The target is large ribosomal subunit protein bL21: MVYAIVRAGGRQEKVSVGDFVTLNRVPGGAGSTIELPALLLVDGDKVTSAAADLAKVTVTAEILQDLRGPKIVIQKFKNKTGYKKRQGHRQELTKVKITGIK

The starting nanobody, numbered sequentially along its chain, is: QVQLVESGGSLVQPGGSLRLSCAASGRTFLIHTMGWFRQAPGKEREFVAAINWKGGSTNYADSAKGRFTLSRDNTKNTVYLQMNSLKPDDTAVYYCAASEISYPNFREENADYWGQGTQVTVSS

This is the structural model for those sequences.
Amino acid sequence: MVYAIVRAGGRQEKVSVGDFVTLNRVPGGAGSTIELPALLLVDGDKVTSAAADLAKVTVTAEILQDLRGPKIVIQKFKNKTGYKKRQGHRQELTKVKITGIK
Amino acid sequence: QVQLVESGGSLVQPGGSLRLSCAASGRTFLIHTMGWFRQAPGKEREFVAAINWKGGSTNYADSAKGRFTLSRDNTKNTVYLQMNSLKPDDTAVYYCAASEISYPNFREENADYWGQGTQVTVSS
């Protein structure tokens, strides 16, 4: 079983070929290929963790589509009037498919 | 946890040449794209050139094609921007930038790391 721990957008994800991963927005159209940095590679009993060895590891992914995260509503009070203020916000995301780990 | 340090900015005459260097240190195995942006006074920062770390492929802005060459030292975490046939319009602060992801279209908002900039001035 081959998997890698990758870092994208400041988060770590455990991935194998065929996995779908949601990342912070990555520019490029659907079908574009990107490479992600590996922090660890596991191939059965073989573990690759040294920086020099990891520099040779390639994790490839294909951009599938852009997504938006759930809407976040923020409520605030102002003075004694009981005033509420709502602000909408959505995180920009990209769905990718892991196509290779080597 | 990657630091980028530019060097090589100088005053040169029109038609002259200059080579900029950008050295990366720290957890450099995270880097999959390195490149250069520049900002002239009163203008927005613009893309100049980028190299994908793994494949070595380069991409250039139209203003740089044919005059600038981006290269990488395979034994160091350093990229070089060779600038030839310099024009006054090339006057700017040049910034090295890097990203942990190999982007098909490296843009300013994709940079995870920035250098402090090096001034290039092209003037008689």

All structures and binding outcomes here are computed predictions, not measurements.

## Design 1: G55R and N110H

With G55R in CDR2 and N110H in CDR3, the design outperforms the starting nanobody in silico by a wide margin. Gly55 has no steady contact, whereas Arg55 forms a salt bridge with target Glu35. His110 rests against target Pro27, as Asn110 does. Binder Ser102 also gains a hydrogen bond to Glu35, while Phe29 and Tyr103 lose contact with target Leu39 and Pro27, respectively. The new charge pair is a plausible cause, though neither substitution is tested alone. Both carry forward into the template, the best design so far.

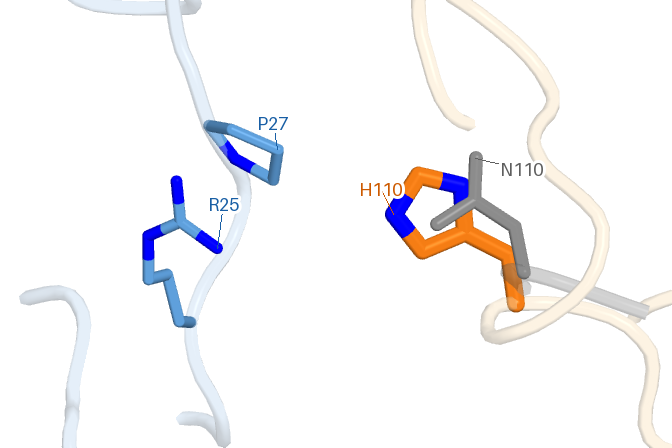
N110H beside target Arg25 and Pro27, with the old side chain gray, the new one orange and target residues blue. Dashes in these pictures mark polar contacts in a single prediction; only those that persist from model to model count as bonds in the text.

## Design 2: I101M and S102Q

Substituting I101M and S102Q in CDR3 makes the design underperform badly in silico. In the template, Ile101 sits against target Ile34 and Leu36, and Ser102 hydrogen-bonds to both the backbone and side chain of target Glu35. The variant has no reliable pose. Longer side chains may not fit so close to this target strand.

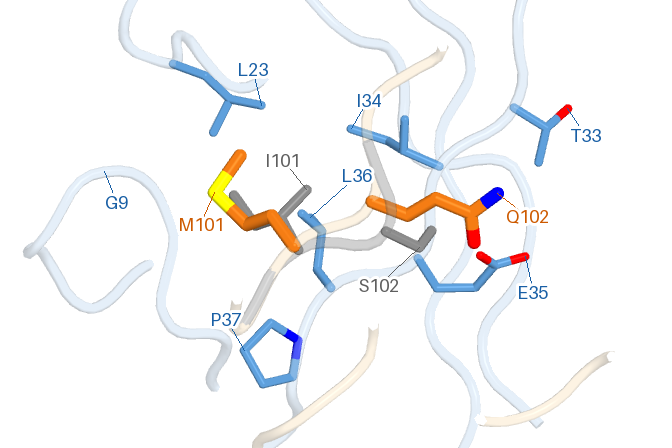
I101M and S102Q overlaid on the template's pose, near target Ile34, Glu35 and Leu36.

## Design 3: F29Q

F29Q, in CDR1, falls far below the template in silico. Phe29 lies on the target's helical residues Ala51, Leu54 and Ala55, and with Gln there the complex cannot be modelled confidently. A polar amide is probably a poor replacement for a ring on this nonpolar patch.

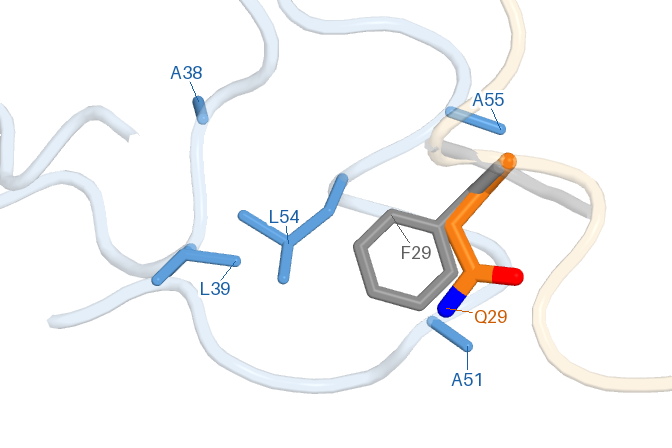
F29Q overlaid on the template's pose, near target Ala51, Leu54 and Ala55.

## Design 4: E100Y and R107M

The CDR3 pair E100Y and R107M underperforms heavily in silico. Template Glu100 forms a salt bridge with target Arg7 and touches Pro37, while Arg107 only grazes target Pro27. No convincing pose remains. Removing the acid seems the likelier problem, since Arg107 makes so little contact.

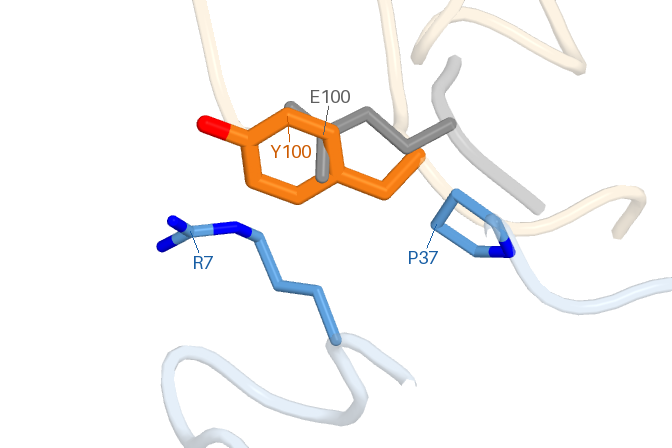
E100Y with target Arg7 and Pro37.

## Design 5: R55N and E100W

Combining R55N with E100W gives a large drop in predicted performance. Binder Arg55 pairs with target Glu35, and binder Glu100 with target Arg7. Neutral replacements can make neither salt bridge, which may explain why the placement becomes uncertain.

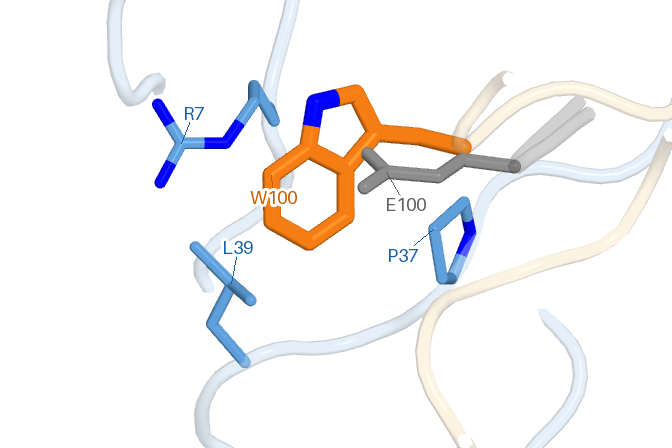
E100W with target Arg7, Pro37 and Leu39.

## Design 6: F29L

With F29L alone, the design strongly underperforms in silico. Phe29's packing on the target helix gives way to an unreliable pose. Leu is nonpolar too, so hydrophobicity alone appears insufficient, and the broader, flat ring probably matters.

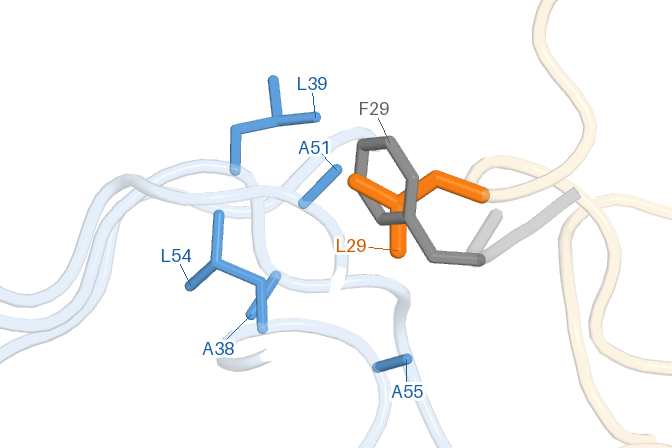
F29L with target Ala51, Leu54 and Ala55.

## Design 7: I101G

I101G lands far behind the template in silico. Gly has no side chain to replace Ile101 against target Ile34 and Leu36, and the prediction settles on no clear pose. Lost nonpolar packing and a floppier CDR3 could both contribute.

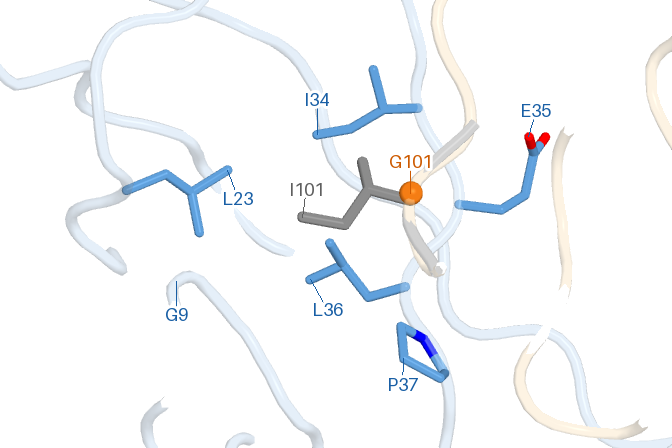
I101G overlaid on the template's pose, near target Ile34 and Leu36.

## Design 8: N105E

The CDR3 substitution N105E outperforms the template in silico. Asn105 makes no lasting contact, but Glu105 lies against target Pro27. No salt bridge appears, so the benefit may come from the longer side chain reaching the proline ring. Binder His32 gains contact with target Leu36, and binder Pro104 takes over from Ile101 against target Ile34. N105E joins the template.

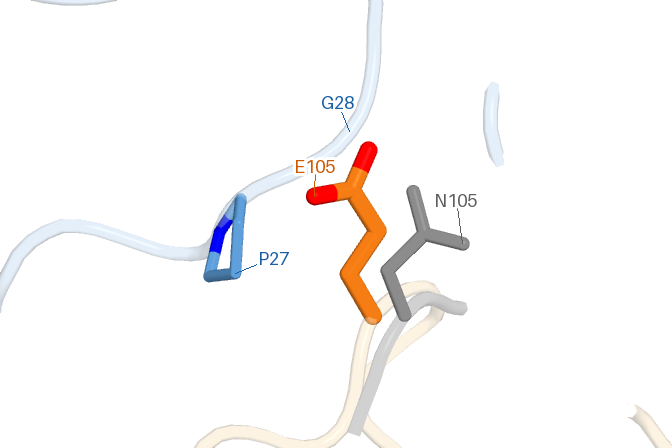
N105E with target Pro27 and Gly28.

## Design 9: H32N and Y103Q

Together, H32N in CDR1 and Y103Q in CDR3 outperform the template in silico. His32 touches target Glu35, Leu36 and Pro37, while Asn32 keeps only Glu35. Gln103 merely brushes target Val26 and Pro27, where Tyr103 packs. Binder Lys54 also loses a hydrogen bond to the backbone of target Ala55. These thinner contacts do not explain the gain. Both substitutions carry forward.

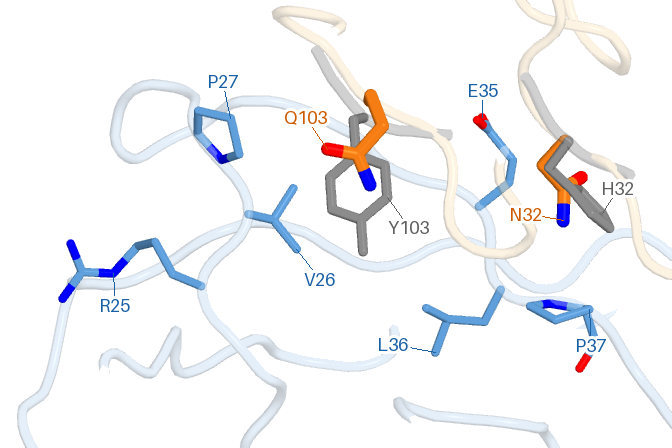
H32N and Y103Q with target Val26, Pro27, Glu35, Leu36 and Pro37.

## Design 10: K54A and P104Q

Pairing K54A in CDR2 with P104Q in CDR3 underperforms by a wide margin in silico. Template Lys54 lies against target Glu35 and Thr58 and hydrogen-bonds to the Val57 backbone, while binder Pro104 covers target Ile34. The variant lacks a dependable pose. Ala has neither Lys's reach nor its amine, and Gln may loosen a loop that Pro stiffens.

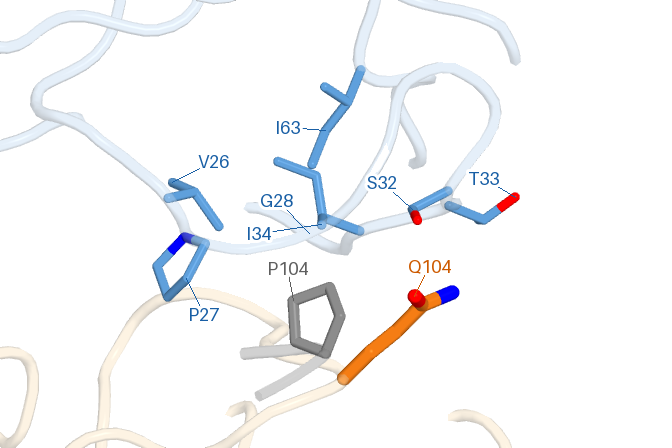
P104Q overlaid on the template's pose, near target Ser32, Thr33 and Ile34.

## Design 11: F29L and N32G

F29L, now combined with N32G, leaves the design well short of the template in silico. Leu29 still reaches target Leu54 and Ala55 but misses Ala51, and Gly32 gives up Asn32's contact with target Glu35. In CDR2, Lys54 loses Glu35 and Arg55 loses target Thr33. New contacts, from binder Lys54 to target Ala55 and binder Ile101 to target Ile34, apparently do not compensate.

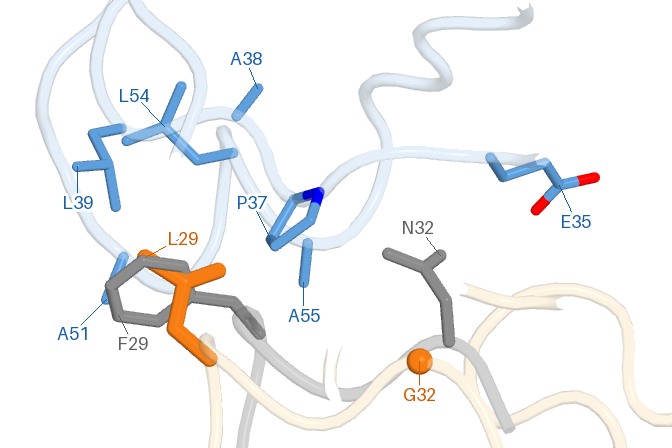
F29L and N32G with target Glu35, Ala51, Leu54 and Ala55.

## Design 12: N32T and N52G

A design carrying N32T and the CDR2 substitution N52G underperforms sharply in silico. Thr32 keeps Asn32's contact with target Glu35, but Gly52 cannot make Asn52's hydrogen bond to that residue. Again, binder Lys54 lets go of Glu35, and binder Arg55 of target Thr33. This suggests that the contacts around Glu35 support one another.

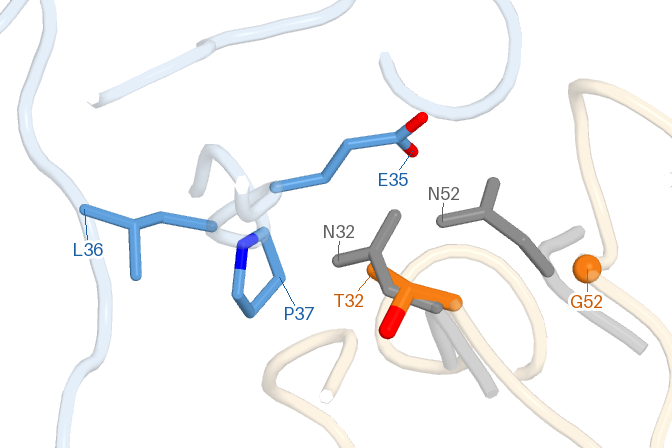
N32T and N52G with target Glu35, Leu36 and Pro37.

## Design 13: E100V and S102N

E100V with S102N fares much worse than the template in silico. Val cannot replace Glu100's salt bridge to target Arg7, and Asn may be too bulky for Ser102's close hydrogen bonding with target Glu35. No trustworthy pose emerges, and either substitution could be responsible.

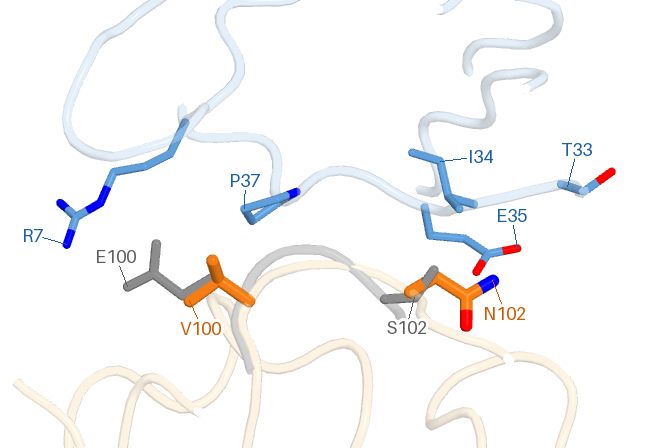
E100V and S102N overlaid on the template's pose, near target Arg7 and Glu35.

## Design 14: N32P and K54R

Introducing N32P and K54R causes a steep fall in predicted performance. Binder Asn32 and Lys54 both touch target Glu35 in the template, whereas the variant cannot be placed with confidence. Pro may distort CDR1, and Arg, though still positive, may fit poorly beside target Val57 and Thr58.

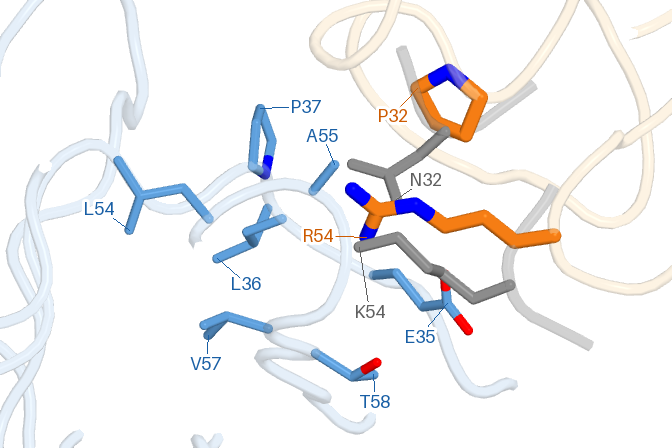
N32P and K54R with target Glu35, Val57 and Thr58.

## Design 15: F29W and L30Y

The CDR1 substitutions F29W and L30Y underperform in silico, though not drastically. Trp29 keeps Phe29's contacts with target Ala51, Leu54 and Ala55. Leu30 skims target Arg7, Pro37 and Leu39, while Tyr30 presses against Arg7 and Leu39. Binder Glu100 gains packing on Arg7, and binder Arg27 no longer sits near that like charge. These changes look helpful, so the contacts leave the decline unexplained.

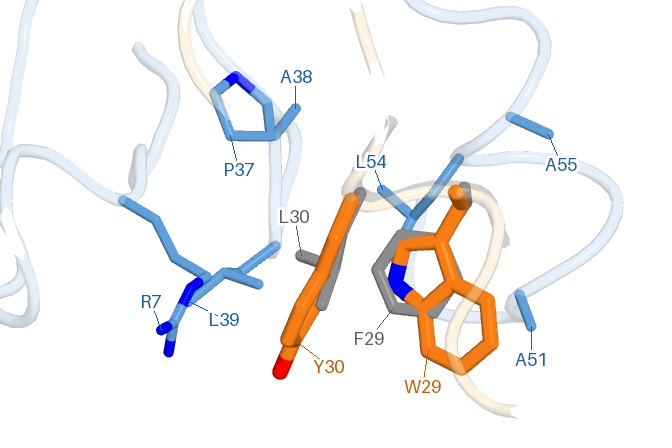
F29W and L30Y with target Arg7, Leu39, Ala51, Leu54 and Ala55.

## Design 16: N32W and Q103L

With N32W and Q103L, the design greatly underperforms in silico. Template Asn32 touches target Glu35, and Gln103 lightly meets target Val26 and Pro27. The variant yields no credible pose. Trp may crowd the Glu35 site, but its effect cannot be separated from Leu's.

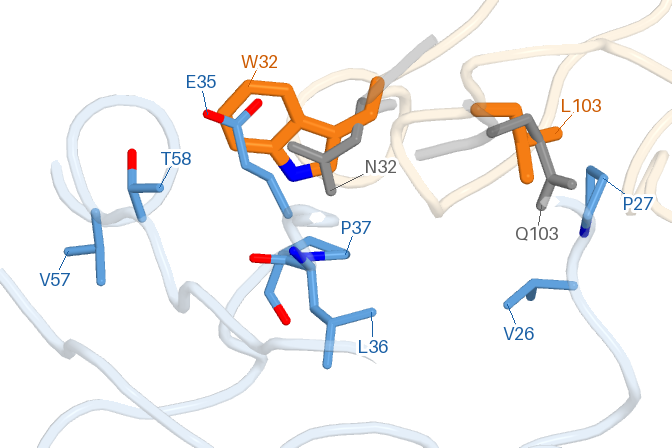
N32W and Q103L with target Val26, Pro27 and Glu35.

## The overall result

Design 9 is the best, carrying H32N, G55R, Y103Q, N105E and N110H. It far outperforms the starting nanobody in silico and has a confidently predicted interface.

Its sequence is: QVQLVESGGSLVQPGGSLRLSCAASGRTFLINTMGWFRQAPGKEREFVAAINWKRGSTNYADSAKGRFTLSRDNTKNTVYLQMNSLKPDDTAVYYCAASEISQPEFREEHADYWGQGTQVTVSS

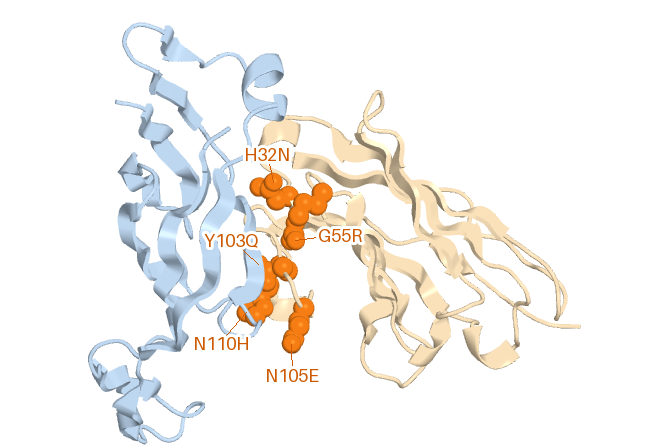
The final complex, with the target pale blue, the binder pale orange and side chains that differ from the start as orange spheres.

## What this target wants

The predictions favor a polar network around target Glu35, with binder Arg55 supplying a salt bridge, Asn52 and Ser102 hydrogen bonds, and Asn32 and Lys54 packing. They also favor an acid at binder position 100, facing target Arg7, although that position is only changed alongside others.

The clearest evidence comes from single substitutions. These favor Phe at binder position 29 on the target helix, Ile over Gly at 101, and Glu over Asn at 105. In the final model, binder Ile101 covers target Leu23 and Leu36, and Pro104 covers target Ile34. Binder Glu105, Arg107 and His110 gather on target Pro27.

The predictions disfavor smaller or polar replacements for binder Phe29, removing the salt bridges, enlarging Ser102, and trimming the side chains around target Glu35, with the last three resting on paired substitutions. Extra aromatic bulk in CDR1 brings no predicted gain, even where it adds contacts.